# A minibinder on the helices of a DinB-like protein

The binder covers a largely helical surface of a DinB-like domain-containing protein from Acidobacteriota, where leucine, isoleucine and phenylalanine side chains lie among polar and charged ones. It is a 65-residue minibinder that meets this surface with two helices and their connecting loop. Every structure here, and every gain, loss or tie, is a computed estimate rather than a measurement.

Target sequence: MTDKAAIVRNLAETLSRLDNITQYDSPDHSEAWTIAISLTDLSDSFKAVNDSLLPRLRKANGSIEINAILLEIADEFRHILFHIHAMKFFQSLNIPTDGA

Starting binder: MSKKEKTLEELVRQLAPLRDKAQPILEYLEKGPKIDDDEDAKEHKETAIIMAEEAYKEFREILKQ

Structure prediction before any mutation:
Amino acid sequence: MTDKAAIVRNLAETLSRLDNITQYDSPDHSEAWTIAISLTDLSDSFKAVNDSLLPRLRKANGSIEINAILLEIADEFRHILFHIHAMKFFQSLNIPTDGA
Amino acid sequence: MSKKEKTLEELVRQLAPLRDKAQPILEYLEKGPKIDDDEDAKEHKETAIIMAEEAYKEFREILKQ
């Protein structure tokens, strides 16, 4: 398992070379860093599904247990889609502060 | 040099196929069949496993790039 901070730092360095991204005063809070964090969280959700929830689902019996696990999987996919849309936001300007 | 300028846009474009795999899964799980008995649950469990595994494969392919 690769260290999350190292993945984020490597992605942030790669993204910082983009002409379209405005650097903040602090390197830790640049646009590239924000995108790298979002991509890492997206990756973590996929791993939770594959490494934890799907094995639990395969072992699950009965409608109550299966439904509960399916809801957890839906929540992870909602987080994945949130992050995909959030990265497109950097190209389209305004994200509502009260939503996602 | 000008290829660096495309890195963010290219990354976002690579994520579009992932969205195309993930969106139907979320819709299936949120809007799809209600699980009222064990036969329905078994069928929906198998469908969800197939869909989620395919989305995970797509994600892994993106990471290889």
């Amino acid at each position: 398992m690769t260290d999350k901070a190292a993945i984020v730092r490597n992605l942030a360095e790669t993204l910082s070379r983009l002409d379209n991204i405005t650097q903040y005063d602090s390197p830790d809070h640049s646009e590239a860093w924000t995108i790298a964090i979002s991509l890492t969280d997206l990756s973590d959700s996929f791993k939770a599904v594959n490494d934890s929830l799907l094995p639990r689902l395969r072992k699950a019996n009965g409608s109550i247990e299966i439904n509960a696990i399916l809801l957890e999987i839906a929540d992870e996919f909602r987080h994945i889609l949130f992050h995909i849309h959030a990265m497109k936001f950097f190209q389209s300007l305004n994200i509502p502060t009260d939503g996602a | 040099m000008s290829k660096k300028e495309k890195t963010l846009e290219e990354l976002v474009r690579q994520l579009a196929p992932l969205r195309d795999k993930a969106q139907p899964i979320l819709e299936y799980l949120e809007k799809g069949p209600k699980i009222d008995d064990d036969e329905d649950a078994k069928e929906h469990k198998e469908t969800a496993i197939i869909m989620a595994e395919e989305a995970y494969k797509e994600f892994r392919e993106i990471l290889k790039q």

A script chooses the substitutions, always in the binder. Each design is built on the incumbent, the best design so far, and compared with it.

## Along both helices

If L26A+D38H+Y56Q+F59L goes ahead, the incumbent is predicted to be by far the better binder. The variant has no reliable pose. In the incumbent, binder L26 lies against target A74, R78 and L81, binder D38 hydrogen-bonds to the backbone of target S63, and binder Y56 and F59 both cover target F46. Trimming so much nonpolar surface may be the cause, but no substitution can be singled out.

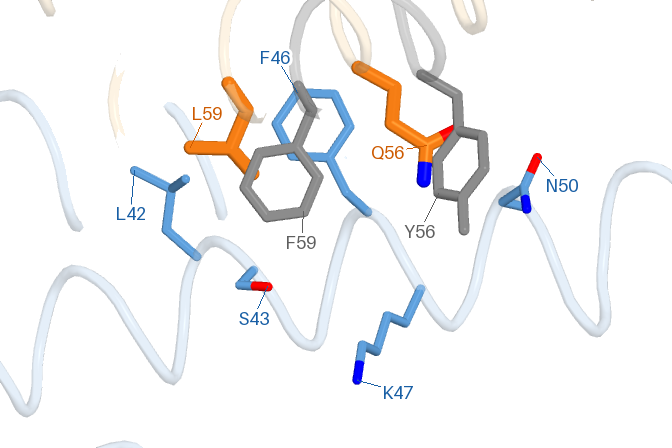
F59L and Y56Q near target L42, S43, F46 and N50, with old side chains gray, new ones orange and target residues blue. Each close-up shows one of several predicted models, with close polar atoms joined by dashes; the description keeps to bonds found in a majority of the models.

Variant E5K is annotated as affinity-preserving in the prediction. Binder E5 only grazes target L18 and the lysine finds no lasting partner, so charge seems to matter little here. The incumbent stays.

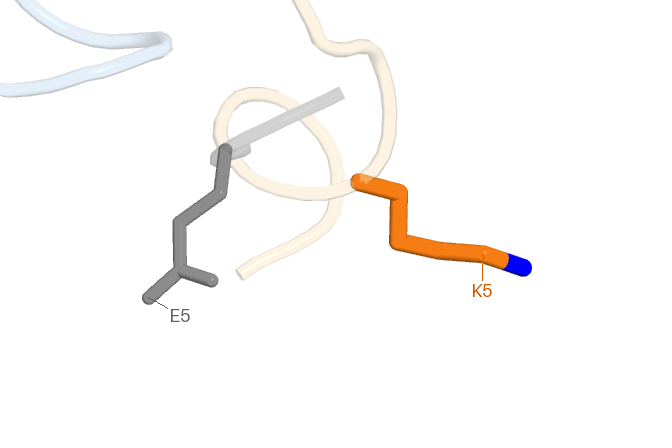
E5K, with the old binder laid onto the new pose and no target residue near enough to draw.

The predicted verdict on E9D+R19K+A22R+L29H is sharply reduced binding. No dependable pose emerges. Binder E9 has no steady contact to lose, but R19 rests on target L81 and I84, binder A22 on target F77 and L81, and binder L29 on target L70, I73 and A74. Arginine and histidine plausibly suit this greasy stretch poorly.

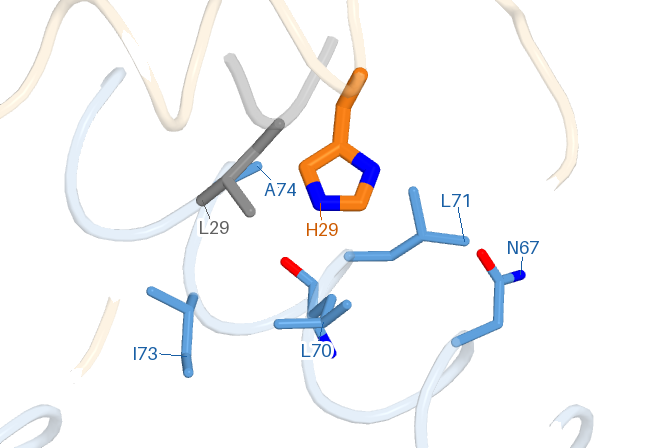
L29H laid onto the earlier pose, near target L70, I73 and A74.

If E9I+I25F+A48V+F59L goes ahead, the incumbent is expected to remain the better binder. Contacts do appear: binder I9 reaches target L93, binder F25 adds target I73, and binder V48 settles on target L70. However, binder L59 keeps only target F46, giving up L42 and S43, and binder L29 leaves target L70. The new packing apparently fails to repay the losses.

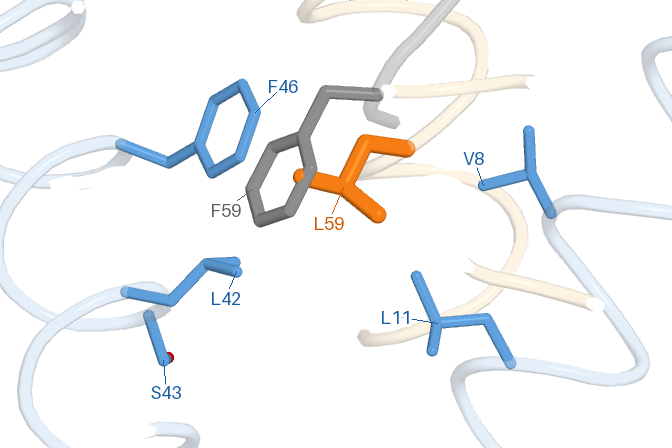
F59L near target L42, S43 and F46.

Variant Y56R is annotated as affinity-lowering in the prediction. The arginine touches target F46 and N50, just as the tyrosine does. With the same partners, the likely difference is chemical: a flat ring suits a phenylalanine neighbor better than a flexible, charged chain.

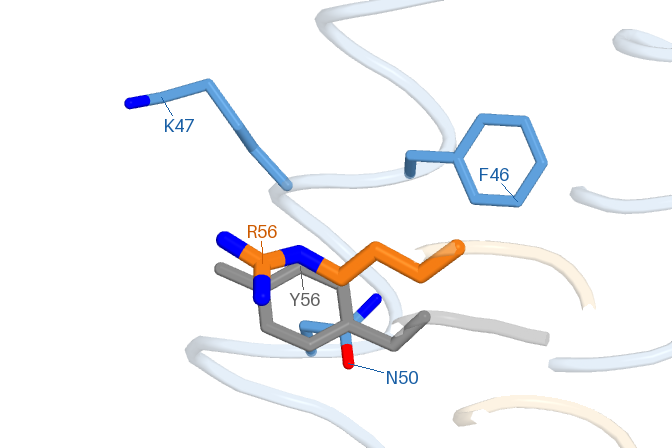
Y56R near target F46, K47 and N50.

The predicted verdict on E9Y is improved binding. Neither side chain holds a steady target contact. The changes lie in and beside the distant loop, where the backbone of binder I35 gains a hydrogen bond to target N67, and binder D36 and D38 gain hydrogen bonds to target S63. The contacts do not explain how the tyrosine brings this about. E9Y joins the incumbent.

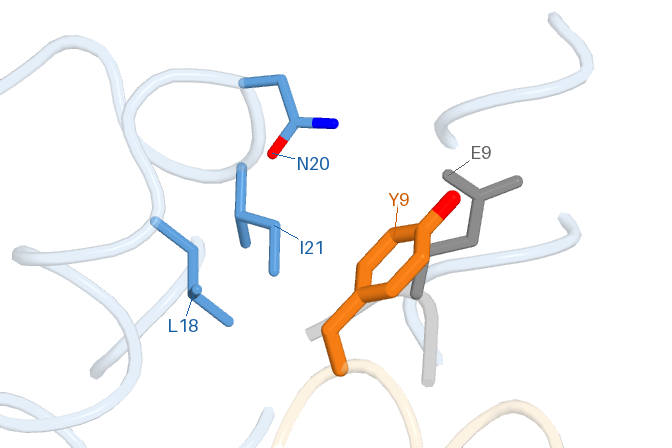
E9Y near target L18, N20 and I21, with the old binder laid onto the new pose.

## Helix 2 and the neighboring contacts

If K45Y goes ahead, the incumbent is predicted to be much the better binder. Binder K45 lies along target L57 and I66 and hydrogen-bonds to the backbone of target L57, R58 and A60, where a helix ends. With tyrosine, no trustworthy pose is found. A broad, rigid ring probably cannot fit where the slender lysine does.

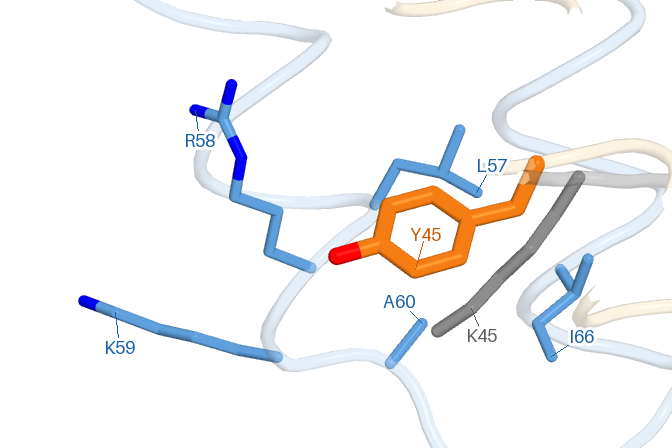
K45Y near target L57, R58, A60 and I66.

Variant E5M+L8V+L29K+Y56F is annotated as affinity-lowering in the prediction. Binder M5 has no steady partner, V8 adds target D19 and I35, and binder F56 keeps the tyrosine's contacts. Binder K29 leaves target I73 for L71 and forms a salt bridge with target D75, but also approaches the like-charged target R78. That exchange may be costly, as may the lost hydrogen bonds from binder D36 and D38 to target S63.

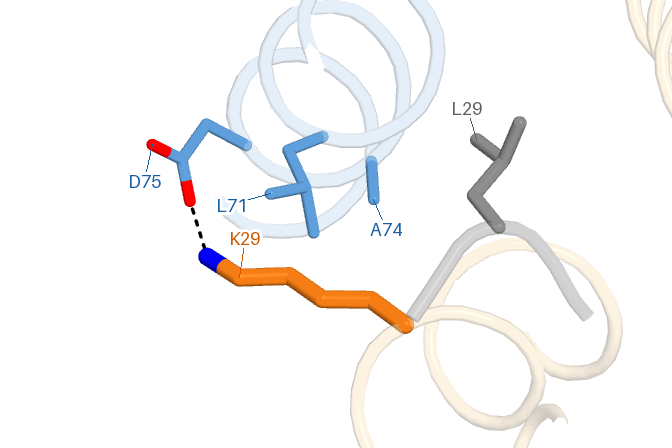
L29K near target L71, A74 and D75, with the old binder laid onto the new pose.

The predicted verdict on K42R is improved binding. Binder K42 only brushes target I66, whereas the arginine lies against target N61 and hydrogen-bonds to its backbone. Its longer reach may help in this pose. K42R is carried forward.

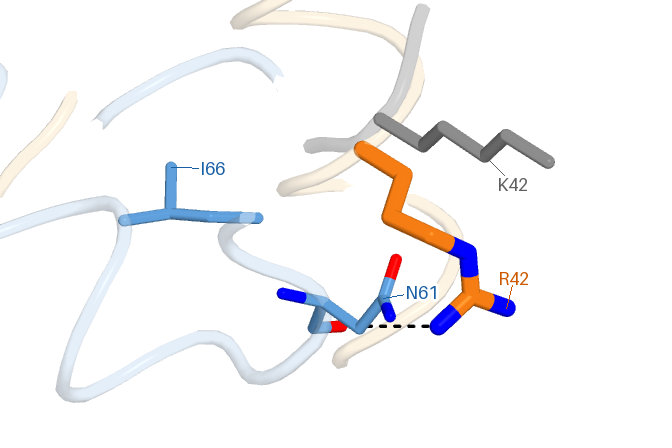
K42R near target N61 and I66.

If L15F+G32M+K45Q+E53W goes ahead, the incumbent is expected to be the far better binder. Binder F15 adds target L39 and L42, binder M32 settles on target L70, and binder Q45 keeps much of the lysine's hold. But binder W53 trades a salt bridge with target R58 for glancing contacts, and the hydrogen bond from binder R42 to target N61 disappears. Lost polar pairings or crowding could be responsible.

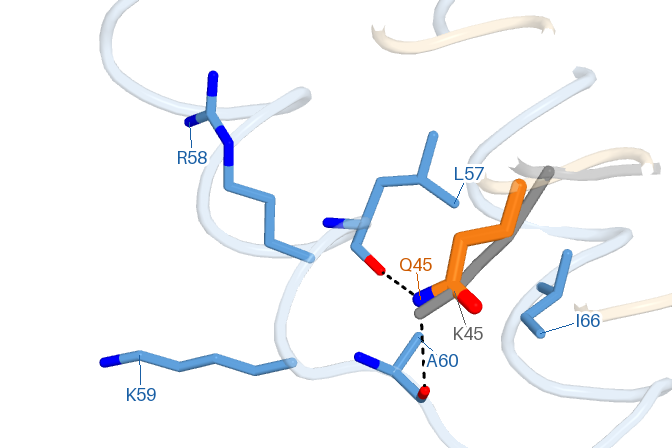
K45Q near target L57, R58, A60 and I66.

## The nonpolar face and its rim

Variant R19Y is annotated as affinity-lowering in the prediction. Binder R19 touches target L81, I84 and H85, while the tyrosine misses H85. Further along, binder L29 loses target F77 and binder P33 loses target L71. In these surroundings, the ring seems to unsettle the seating of helix 1.

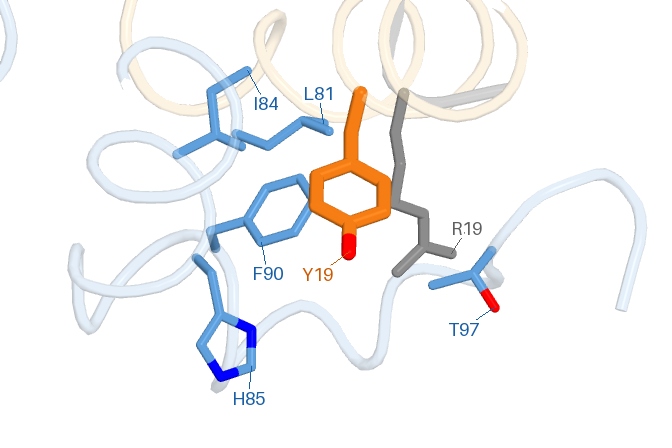
R19Y near target L81, I84 and H85.

The predicted verdict on I25M is reduced binding. Both side chains touch target F77, but binder L29 again loses that ring. Branched isoleucine may offer a firmer surface than flexible methionine.

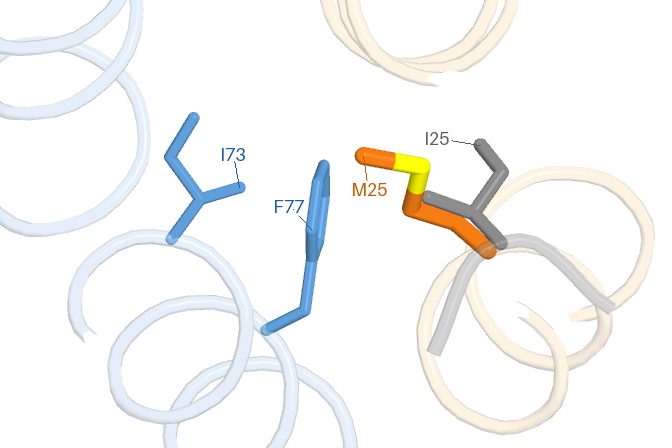
I25M near target I73 and F77.

If K45S goes ahead, the incumbent is predicted to be roughly matched as a binder, and it stays. Serine keeps only contact with target L57, losing the lysine's backbone hydrogen bonds, and binder R42 lets go of target N61. Those bonds therefore look dispensable, which suggests that the trouble with K45Y is its bulk.

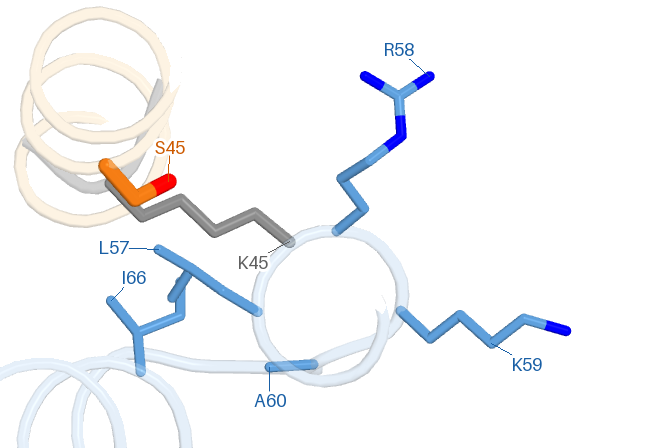
K45S near target L57, R58, A60 and I66.

Variant K6M+R19Y+A22F+E30R is annotated as affinity-enhancing in the prediction. Where binder A22 touches target F77 and L81, the phenylalanine reaches target F46, I80 and I84, plausibly filling nonpolar space. Binder Y19 now retains target H85, and binder M6 skims target L18. Binder R30 replaces a salt bridge to target R78 with a like-charge encounter. A22F is a tempting explanation, especially as R19Y fares worse alone, but no design isolates it. All four substitutions enter the incumbent.

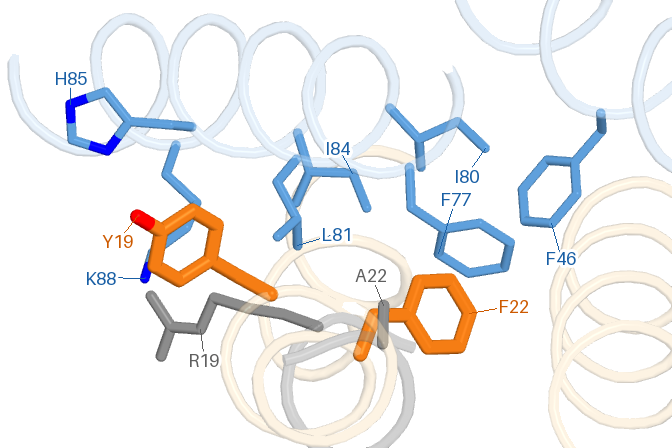
R19Y and A22F near target F46, I80, L81, I84 and H85.

The predicted verdict on Y9K+F22R+Q23N+P33R is greatly reduced binding. Binder R22 holds none of the phenylalanine's contacts, and K9 lacks even the tyrosine's fleeting ones. Binder N23 still grazes target L81, while position 33 of the binder shifts from target N67 to L71. A charge at binder position 22 is the natural suspect, though both designs with arginine there carry other changes.

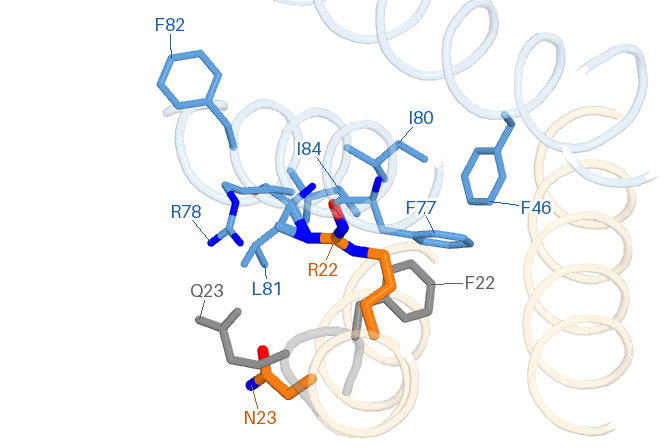
F22R and Q23N near target F46, F77, I80, L81 and I84.

## Around the loop and across the helices

If R42E goes ahead, the incumbent is expected to be about equalled, and it is kept. In this incumbent, binder R42 merely brushes target I66, and the glutamate packs against it. The bond to target N61 is already absent, which may be why reversing the charge matters so little.

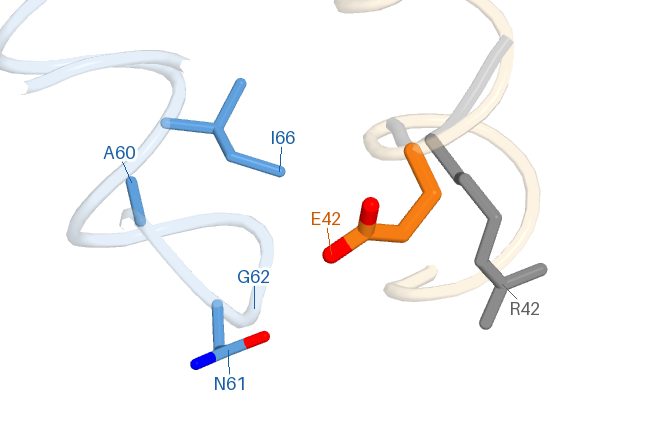
R42E near target N61 and I66.

Variant K34G is annotated as affinity-preserving in the prediction. Lysine and glycine alike make only passing contact with target S63, so this loop side chain appears to contribute little. The incumbent stays.

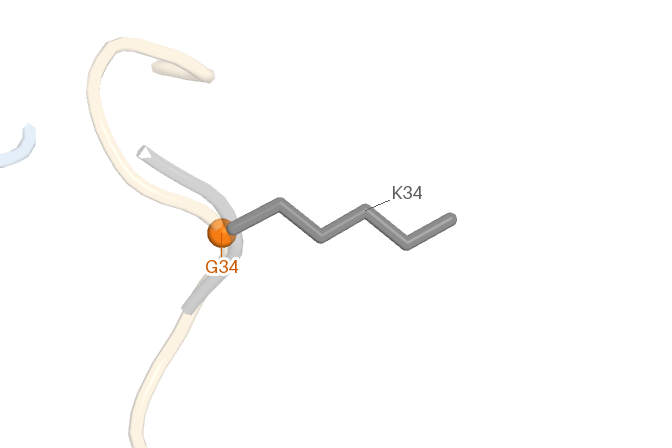
K34G, with no target residue near enough to draw.

The predicted verdict on L8F+I49M+A52M+A55W is much weaker binding. The variant finds no credible pose. In the incumbent, binder L8 sits among target L15, D19, I21 and I35, and binder I49 lies on target L57 and R58. Binder A52 and A55 both meet target F77, so enlarging them probably crowds a close fit, although the blame cannot be divided.

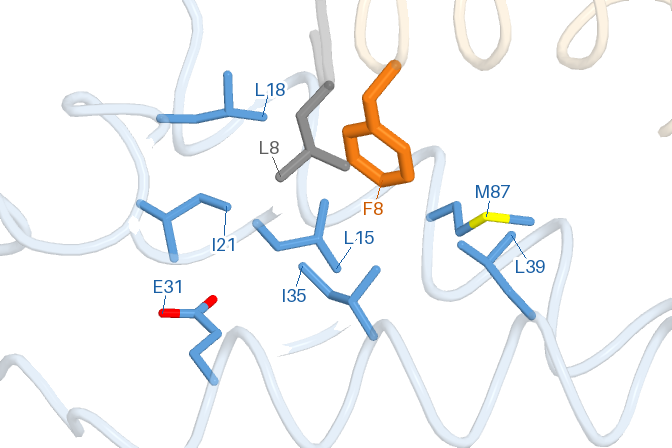
L8F near target L15, L18, I21 and I35.

## What this target wants

The best design carries K6M+E9Y+R19Y+A22F+E30R+K42R. It has a confidently modelled interface and is predicted to bind far better than the start.

Final binder: MSKKEMTLYELVRQLAPLYDKFQPILEYLRKGPKIDDDEDAREHKETAIIMAEEAYKEFREILKQ

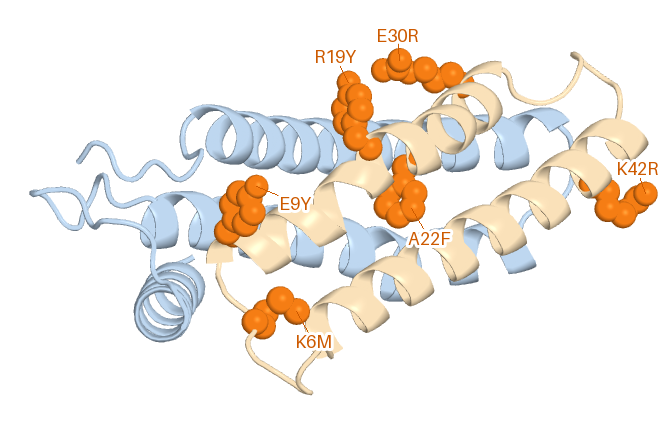
The final complex, target pale blue and binder pale orange, with side chains that differ from the start as orange spheres.

The predictions favor a nonpolar core over target F46, F77, I80, L81 and I84. On binder helix 1, that means an aromatic at 22, isoleucine at 25 and leucines at 26 and 29, with L8 covering a separate patch. On helix 2, it means small residues at 52 and 55 and aromatics at 56 and 59. Of these, only positions 25 and 56 are tested alone, so the rest is less certain.

At the rim, the favored design keeps binder D36 and D38 on target S63, and binder E53 paired with target R58. Tyrosine at binder position 9 is favored for unclear reasons, and at 19 only in combination. Binder positions 5 and 34 look tolerant, as does 42 in the final setting, and 45 accepts lysine or serine.

The predictions argue against new charges at binder positions 22, 29 and 56, a bulky ring at 45, and enlarging several snug side chains at once.